# Edits to a Minibinder Against an Alkyl Sulfatase C-Terminal Domain-Containing Protein

The target is an alkyl sulfatase C-terminal domain-containing protein from Pseudomonadota.

Target: MREGVKKLPTPNTASPDTVRAMSLDLFFDYLGVRLNAEKVGDAHIVLNFDFGADGKYLVELENGVLNNTKDKQAYEADATITLTRADLNSIALGETKLDQAVSDGKVKVAGDNAKLGQLVSMLDSFDFWFNIVTP

Starting binder: SLERLLELTRIINEAWKRLVERFYKEGGEEHPEAYKDLARNYENFKKGYEEFKREVEEELRRRQ

A model of the two together, with the target as the first chain:
Amino acid sequence: MREGVKKLPTPNTASPDTVRAMSLDLFFDYLGVRLNAEKVGDAHIVLNFDFGADGKYLVELENGVLNNTKDKQAYEADATITLTRADLNSIALGETKLDQAVSDGKVKVAGDNAKLGQLVSMLDSFDFWFNIVTP
Amino acid sequence: SLERLLELTRIINEAWKRLVERFYKEGGEEHPEAYKDLARNYENFKKGYEEFKREVEEELRRRQ
Repeated sequence: MREGVKKLPTPNTASPDTVRAMSLDLFFDYLGVRLNAEKVGDAHIVLNFDFGADGKYLVELENGVLNNTKDKQAYEADATITLTRADLNSIALGETKLDQAVSDGKVKVAGDNAKLGQLVSMLDSFDFWFNIVTP
Repeated sequence: SLERLLELTRIINEAWKRLVERFYKEGGEEHPEAYKDLARNYENFKKGYEEFKREVEEELRRRQ
């Protein structure tokens, strides 16, 4: 493929204040717009997120679309991710590394943790969040 | 395929548009600088999408 002819859009990263202003459902929608079309391909990922008092979300990647449904969990999900909203914000803003948060017990992953890593790897401009604070 | 990449990128562009609209309706006046930031991010993505779309369509015509 020729350089330039197939250059995918490169989105800017939203500021920390913008991320903090989002509700959880908006935040997951924001992750959906950060997907890199070349990396996402035909990936199919189903994750349960459990934020305790802040609620439960079913997050599904299919056909390039990241959908979220509040108050739902799937029995057959690839993984269940348990964390607080505060810890999610800290990770999203680069204040805490994801790997460290898992090691510290702030983020608990039950099931196929490779699927969470796969989703994260397909986010465009995610280097801001990982290059500053995660490997 | 180029067609598939273009379709996925179109889907993401529409999702950007909806996200910016929802953010405004759900509290954009209370977070005006955050709204402006998100809208700027969308405009940058949209410009890139339109360029990518033009390039893919030219390439597909060349392949006919």

Every structure and every effect on binding described here is computed, a prediction judged at the binding interface and not a laboratory measurement.

## Round 1: R4L/L38K/R62I

Q: In the starting binder, R4 on helix 1 uses its side chain to hydrogen-bond to the backbone of the target's G41 and forms a salt bridge with the target's D42. L38 on helix 2 packs against the target's T18, M22 and Y30, while R62, near the end of helix 2, has no steady contact. Hey, R4L/L38K/R62I: good idea or bad idea for binding?

A: Bad idea; predicted binding drops sharply, and the starting binder stays the current lead. The model gives no reliable pose, so there are no new contacts to read. Leucine at 4 cannot pair with D42, and lysine at 38 puts a charge where a nonpolar side chain sat. Either could plausibly hurt, but the three swaps come together and the blame can't be divided.

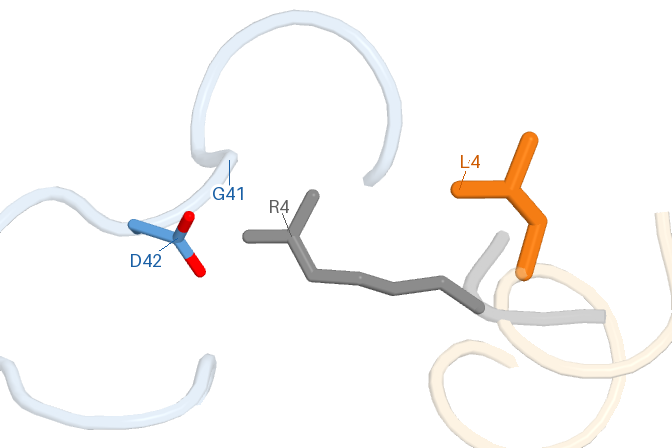
Close-up of R4L laid onto the earlier design's pose, with the old side chain in gray, the new one in orange, and the target's G41 and D42 in blue. Throughout, dashed lines are the polar contacts of just the one model drawn; the description keeps to bonds found in a majority of the models.

## Round 2: A34L

Q: A34 sits near the start of helix 2 and packs against the target's T18. What is the net effect on binding when the current lead is altered to give the A34L variant?

A: No net effect is predicted, and the current lead stays. L34 reaches the target's D17 as well as T18, but the binder's H31 loses its contact with A21. The larger side chain covers a little more of the target, and the loss next door may cancel that.

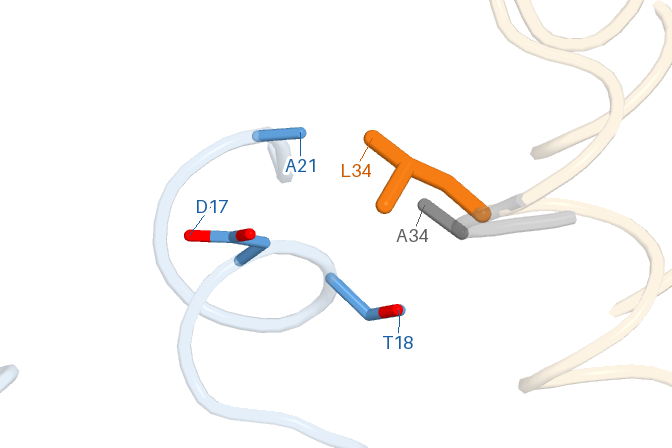
Close-up of A34L with the target's D17, T18 and A21.

## Round 3: H31V

Q: H31 lies in the loop between the two helices and packs against the target's A21. Assume H31V is introduced. Is binding to the target predicted to drop?

A: Yes, predicted to drop, and by a lot. The current lead is unchanged. The variant has no trustworthy modelled pose, so what V31 would touch is unknown. Valine is smaller and less polar than histidine, but one contact with a small alanine hardly accounts for so large a fall. The contacts leave this result unexplained.

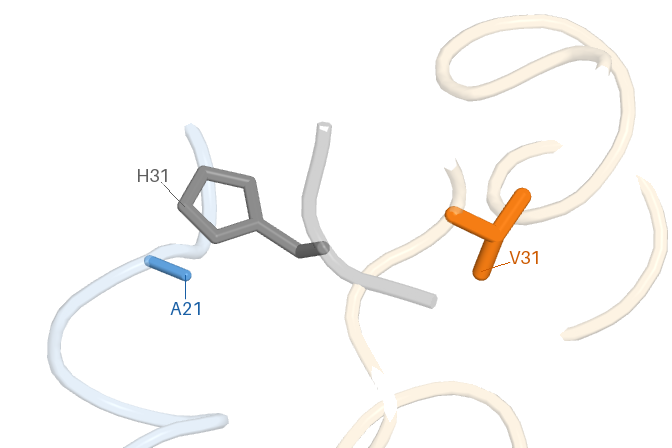
Close-up of H31V with the target's A21.

## Round 4: D37M

Q: D37, on helix 2, hydrogen-bonds through its side chain to the backbone of the target's S15, and also to the S15 and T18 side chains. Does the binder bind the target better with D37M?

A: No, worse, according to the prediction, so the current lead stays. M37 packs against the target's A14 and S15 instead. The binder's F23 gains L26, but T9 loses P9, N41 loses N12 and F45 loses P11. A likely reason is that methionine's nonpolar side chain cannot replace aspartate's hydrogen bonds to this polar patch.

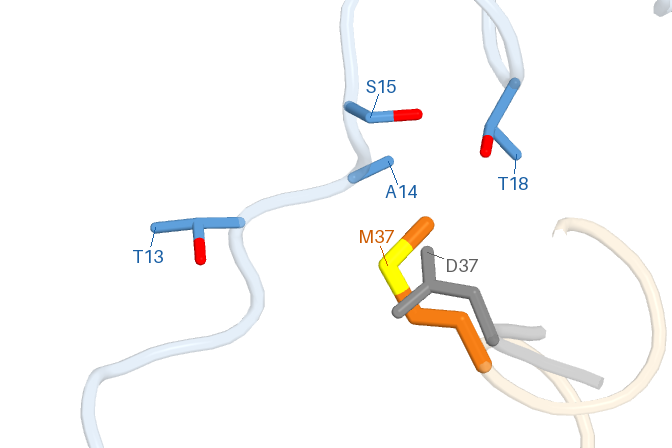
Close-up of D37M with the target's T13, A14, S15 and T18.

## Round 5: F45S

Q: F45, in the middle of helix 2, packs against two target prolines, P9 and P11. After F45S, how well does this binder bind?

A: Probably much less well than before, so the current lead holds. S45 has no steady contact with the target. Elsewhere the binder's W16 gains Y30, F23 gains L26 and E26 gains a hydrogen bond to S23, while I12 loses L35, L19 loses V33 and L38 loses Y30. Serine is small and polar, so it probably cannot cover the prolines as the broad phenylalanine ring does.

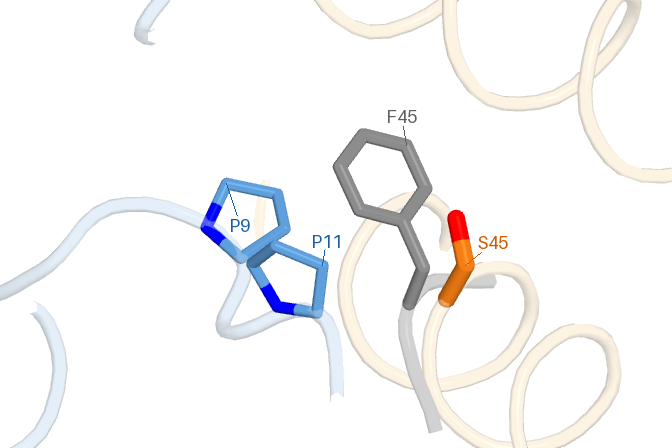
Close-up of F45S with the target's P9 and P11.

## Round 6: F23L

Q: F23, toward the end of helix 1, packs against the target's A21. Hey, F23L: good idea or bad idea for binding?

A: Neither, really. Predicted binding holds steady, and the current lead stays. L23 packs against the target's L26 instead of A21. The binder's R4 gains a hydrogen bond to N63, L5 gains a contact with the target's L8, and N41 gains a side-chain hydrogen bond to the backbone of N12. E26 also moves away from the like-charged D25. Leucine is still nonpolar, which may be enough here.

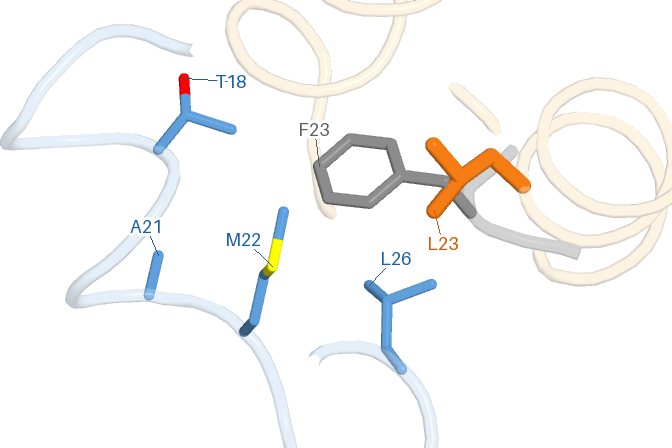
Close-up of F23L with the target's T18, A21, M22 and L26.

## Round 7: W16F

Q: W16, midway along helix 1, packs against the target's V33 and hydrogen-bonds through its side chain to the V33 backbone. What is the net effect on binding when the current lead is altered to give the W16F variant?

A: A net gain in predicted binding, and W16F becomes the current lead. F16 gives up the hydrogen bond but keeps V33 and adds P11. The binder's L8 gains G64, and F23 gains T18 and L26. In exchange, I12 loses L35, L19 loses V33 and D37 loses its hydrogen bond to T18. A smaller aromatic ring may simply suit this nonpolar spot better.

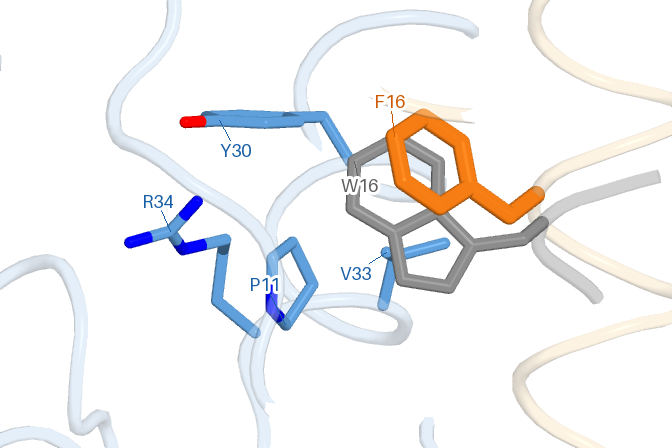
Close-up of W16F with the target's P11, Y30, V33 and R34.

## Round 8: F23L/D37F/E55D

Q: In the current lead, F23 packs against the target's T18, A21, M22 and L26. D37 only grazes S15. E55, on helix 2, packs against V5 and K6 and hydrogen-bonds through its side chain to the K6 backbone. Assume F23L/D37F/E55D are introduced. Is binding to the target predicted to drop?

A: Yes, predicted to drop steeply, and the current lead stays. No dependable pose comes out, so the new contacts are unknown. F23L alone is roughly neutral on the earlier lead, which hints at the other two swaps or at the combination. D37F trades a charged side chain for a nonpolar ring beside polar S15, a possible cause that this round cannot isolate.

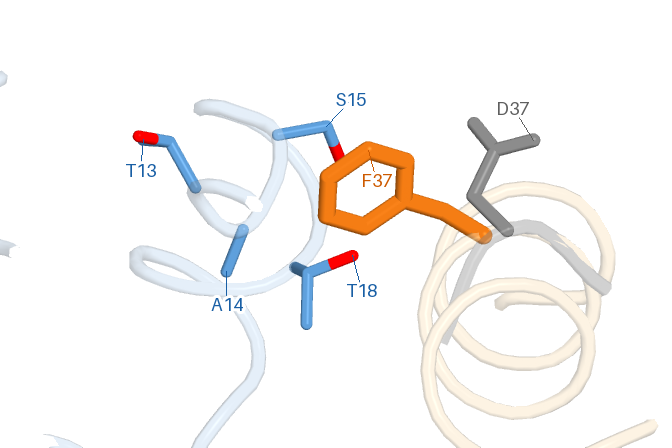
Close-up of D37F laid onto the earlier design's pose, with the target's T13, A14, S15 and T18.

## Round 9: N44E

Q: N44, on helix 2, has only a slight contact with the target's N12. Does the binder bind the target better with N44E?

A: No, about the same, by prediction. The current lead stays. E44 hydrogen-bonds to the target's N12, and the binder's D37 regains hydrogen bonds to S15 and T18. Against that, F23 loses T18, A34 loses D17 and E55 loses K6. Glutamate's longer polar side chain can engage N12, but the losses elsewhere may offset the gain.

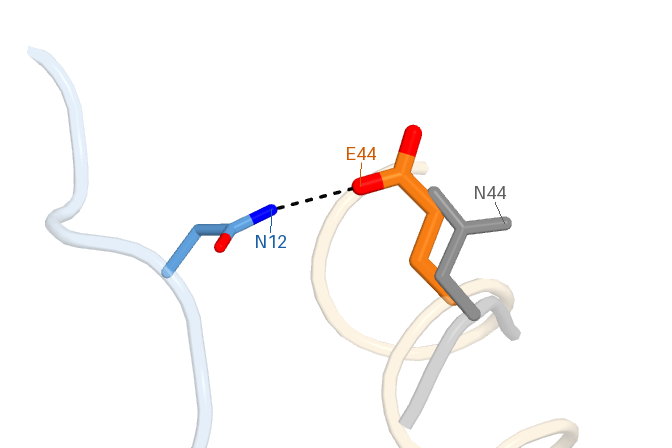
Close-up of N44E with the target's N12.

## Round 10: F52Y

Q: F52, further along helix 2, packs against the target's V5, L8 and P9. After F52Y, how well does this binder bind?

A: Probably about as well as before, so the current lead stays. Y52 keeps L8 and P9 and trades V5 for K7. Tyrosine keeps the aromatic ring, which is probably why the added hydroxyl makes little difference.

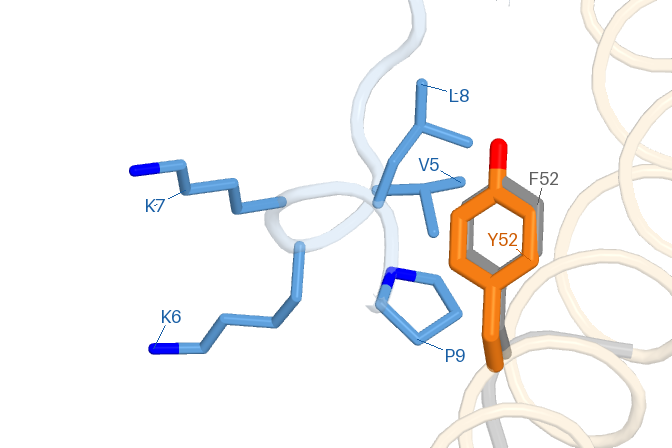
Close-up of F52Y with the target's V5, K6, K7, L8 and P9.

## Round 11: A15R/R22K

Q: A15, on helix 1, just grazes the target's V33. R22, two turns further along, forms salt bridges with D25 and D29 and packs against L26. Hey, A15R/R22K: good idea or bad idea for binding?

A: Good idea, predicted affinity rises, and this pair becomes the current lead. R15 hydrogen-bonds through its side chain to the backbone of the target's L66 and also to N67. K22 keeps L26 and the salt bridge with D29 but gives up D25. The binder's A34 loses D17 and E59 loses V5. The long, polar arginine plausibly helps by reaching a strand that alanine cannot, though the two swaps are never tested apart.

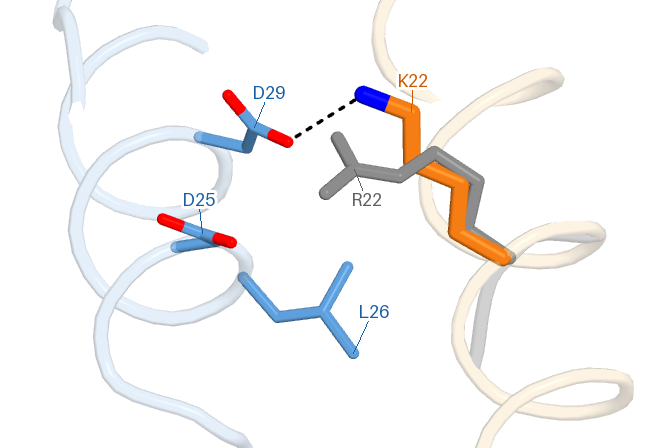
Close-up of R22K with the target's D25, L26 and D29.

## Round 12: N13L/N44E

Q: N13, on helix 1, has no steady contact with the target, and N44 only skims N12. What is the net effect on binding when the current lead is altered to give the N13L/N44E variant?

A: No net effect is predicted, and the current lead stays. L13 still touches nothing steadily, while E44 again hydrogen-bonds to the target's N12. D37 gains side-chain hydrogen bonds to the S15 backbone and to T18. T9 loses P9, and A34 loses the hydrogen bond its backbone makes to T18. Gains and losses seem to balance.

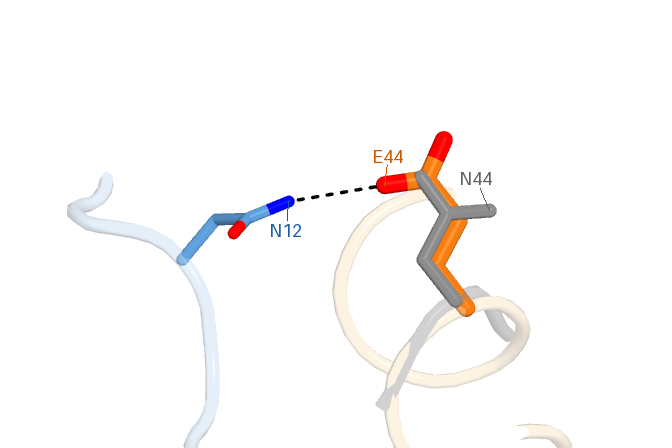
Close-up of N44E with the target's N12.

## Round 13: N13L

Q: N13 has no steady contact with the target. Assume N13L is introduced by itself. Is binding to the target predicted to drop?

A: No, predicted to stay level, and the current lead stays. L13 makes no steady contact either. The binder's T9 loses P9 and F52 loses K7, apparently at little cost. A position that doesn't touch the target can plausibly change polarity without much effect.

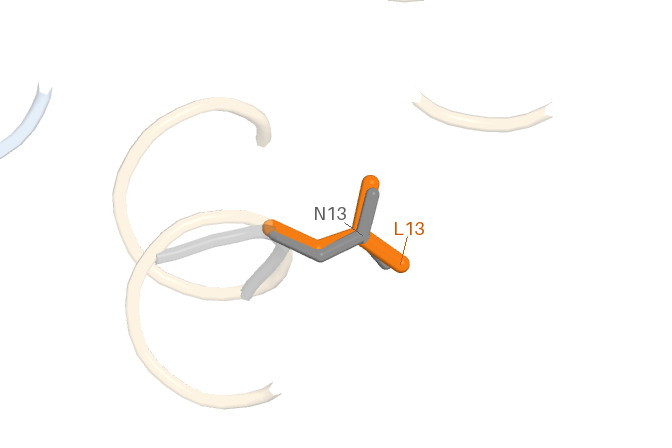
Close-up of N13L, with no target residue close enough to be drawn.

## Round 14: E26D/E55Q/V56Y

Q: E26, near the end of helix 1, hydrogen-bonds to the target's S23 and packs against L26, though it sits close to the like-charged D25. E55 lightly touches V5, K6 and K7, and V56 has no steady contact. Does the binder bind the target better with E26D/E55Q/V56Y?

A: No, worse, by prediction, and the current lead stays. D26 keeps only the unfavorable closeness to D25. Q55 packs against V5, and Y56 touches nothing steadily. The binder's L5 gains the target's L8, K22 switches its salt bridge from D29 to D25, and F52 loses K7. Aspartate's shorter side chain may cost the contacts with S23 and L26, but no swap is isolated.

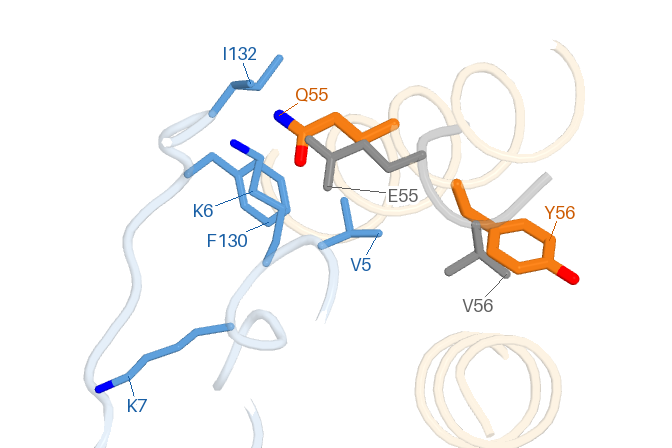
Close-up of E55Q and V56Y with the target's V5, K6, K7, F130 and I132.

## Round 15: N13L/G27V/K46R

Q: None of N13, G27 at the end of helix 1, or K46 on helix 2 has a steady contact with the target. After N13L/G27V/K46R, how well does this binder bind?

A: Probably better than before, and the trio becomes the current lead. L13 and R46 still touch nothing steadily, and V27 only grazes the target's A21. The binder's I12 gains P11, while T9 loses P9 and F52 loses K7. N13L alone is about neutral, so the gain may come from G27V, K46R or the combination. The contacts explain little of it.

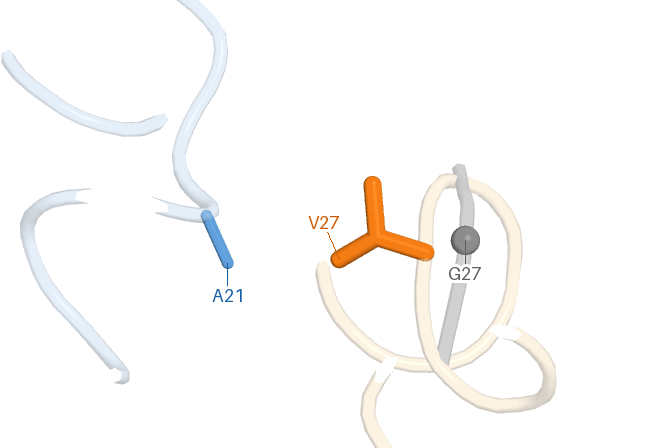
Close-up of G27V with the target's A21.

## Round 16: L5R/L19I

Q: L5, near the start of helix 1, packs against the target's A37 and E38. L19, on the same helix, packs against L26 and Y30. Hey, L5R/L19I: good idea or bad idea for binding?

A: Bad idea; predicted binding drops heavily, and the current lead stays. R5 forms a salt bridge with E38, and I19 touches L26, D29, Y30 and V33. F16 gains Y30, K22 gains D25 and A34 gains D17. Yet R4 loses its hydrogen bond to the G41 backbone, L8 loses G64 and I11 loses V65. Putting a charge in place of nonpolar L5 may disturb this end of the helix, though L19I cannot be ruled out.

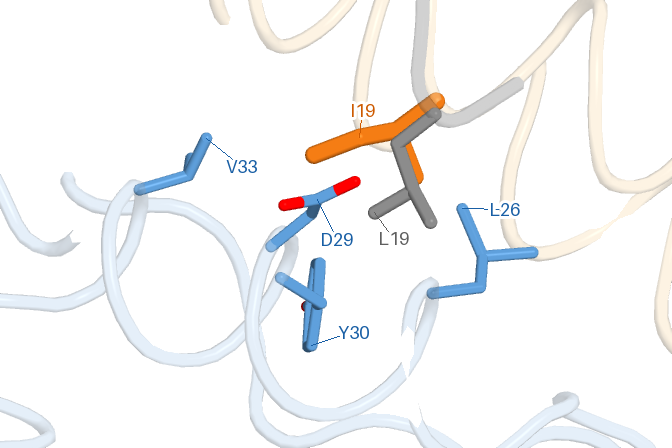
Close-up of L19I with the target's L26, D29, Y30 and V33.

## Round 17: L8D/E26M

Q: L8, on helix 1, packs against the target's A37 and G64. E26 hydrogen-bonds to S23, packs against L26 and sits near the like-charged D25. What is the net effect on binding when the current lead is altered to give the L8D/E26M variant?

A: A large net loss in predicted binding, so the current lead stays. D8 only skims A37. M26 keeps L26 and removes the like charge, but loses the hydrogen bond to S23. R15 gains V65 and K22 gains D25, while I11 loses V65 and I12 loses P11. A charged aspartate probably suits the nonpolar surface at A37 poorly, but the two swaps are not separated.

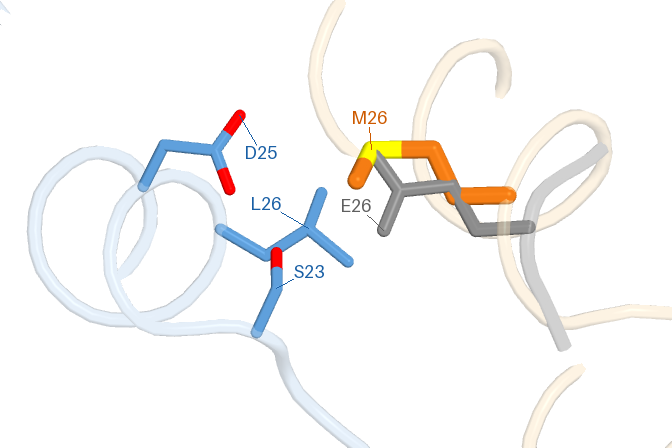
Close-up of E26M with the target's S23, D25 and L26.

## Round 18: L2G/L19F/E59P

Q: L2, at the start of helix 1, and E59, late in helix 2, both pack against the target's V5. L19 packs against L26 and Y30. Assume L2G/L19F/E59P are introduced. Is binding to the target predicted to drop?

A: Yes, predicted to drop, and the current lead stays. G2 and P59 have no steady contact. F19 keeps L26 and Y30 and adds M22. The binder's E55 and V56 also let go of V5, and I12 loses P11. Losing so much cover over nonpolar V5 is a plausible cause, though the three swaps share the result.

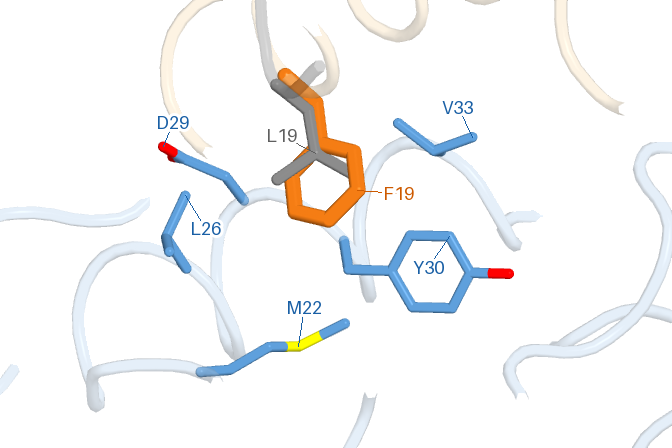
Close-up of L19F with the target's M22, L26, D29, Y30 and V33.

## Round 19: I12T

Q: I12, on helix 1, packs against the target's P11 and V33. Does the binder bind the target better with I12T?

A: No, about the same, by prediction, and the current lead stays. T12 packs against the same two residues. Threonine is smaller and more polar, but it seems to keep enough nonpolar surface to serve here.

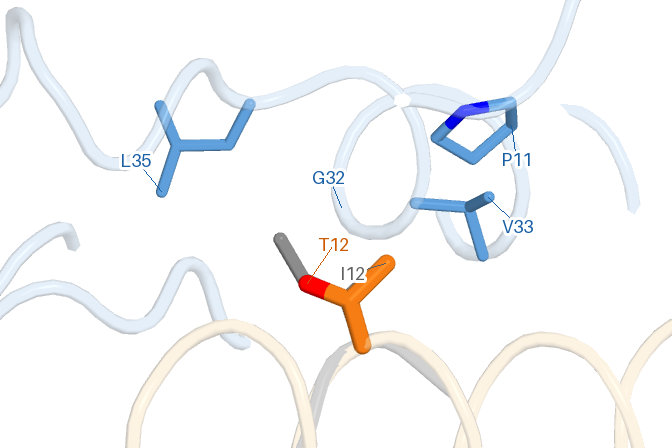
Close-up of I12T with the target's P11, G32, V33 and L35.

## The final design

The best design overall is the one from round 15. It carries W16F, A15R/R22K and N13L/G27V/K46R, and its predicted binding is far better than the starting binder's.

Final binder: SLERLLELTRIILERFKRLVEKFYKEVGEEHPEAYKDLARNYENFRKGYEEFKREVEEELRRRQ

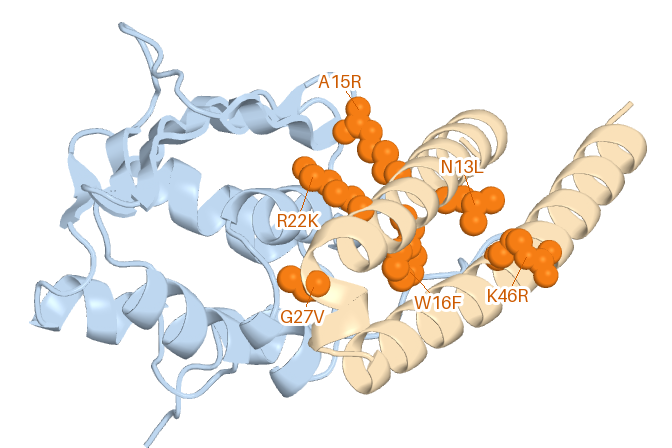
The whole final complex, with the target in pale blue, the binder in pale orange, and the side chains that differ from the start as orange spheres.

## What this target wants from a binder

The predictions favor two helices that lay nonpolar side chains over the target's nonpolar patches and place polar or charged ones only where they find a partner.

On helix 2, position 45 wants a broad aromatic side chain over P9 and P11, since serine there costs a great deal. Position 52 accepts phenylalanine or tyrosine. On helix 1, position 16 favors phenylalanine over tryptophan against P11 and V33. Position 12 tolerates isoleucine or threonine, and position 23 tolerates phenylalanine or leucine when changed alone.

Leucines at 2, 5, 8 and 19 cover V5, A37 with E38, A37 with G64, and L26 with Y30. Every variant that replaces one of them is predicted to be worse, but always alongside other swaps, so their separate worth is uncertain. Avoiding a charge at 5 or 8 is the cautious choice.

Among polar positions, arginine at 15 reaches L66 and N67, and lysine at 22 pairs with D29. The two are favored together. Arginine at 4 meets G41, and glutamate at 26 meets S23, though their replacements are tested only in groups. Position 37 favors aspartate over methionine near S15 and T18.

Histidine at 31 is worth keeping, even though its contacts don't show why. Positions 13, 34 and 44 are forgiving in the swaps tried, so they are places to adjust other properties. The gain from G27V and K46R, made together with N13L, is a reminder that a predicted improvement need not come with an obvious new contact.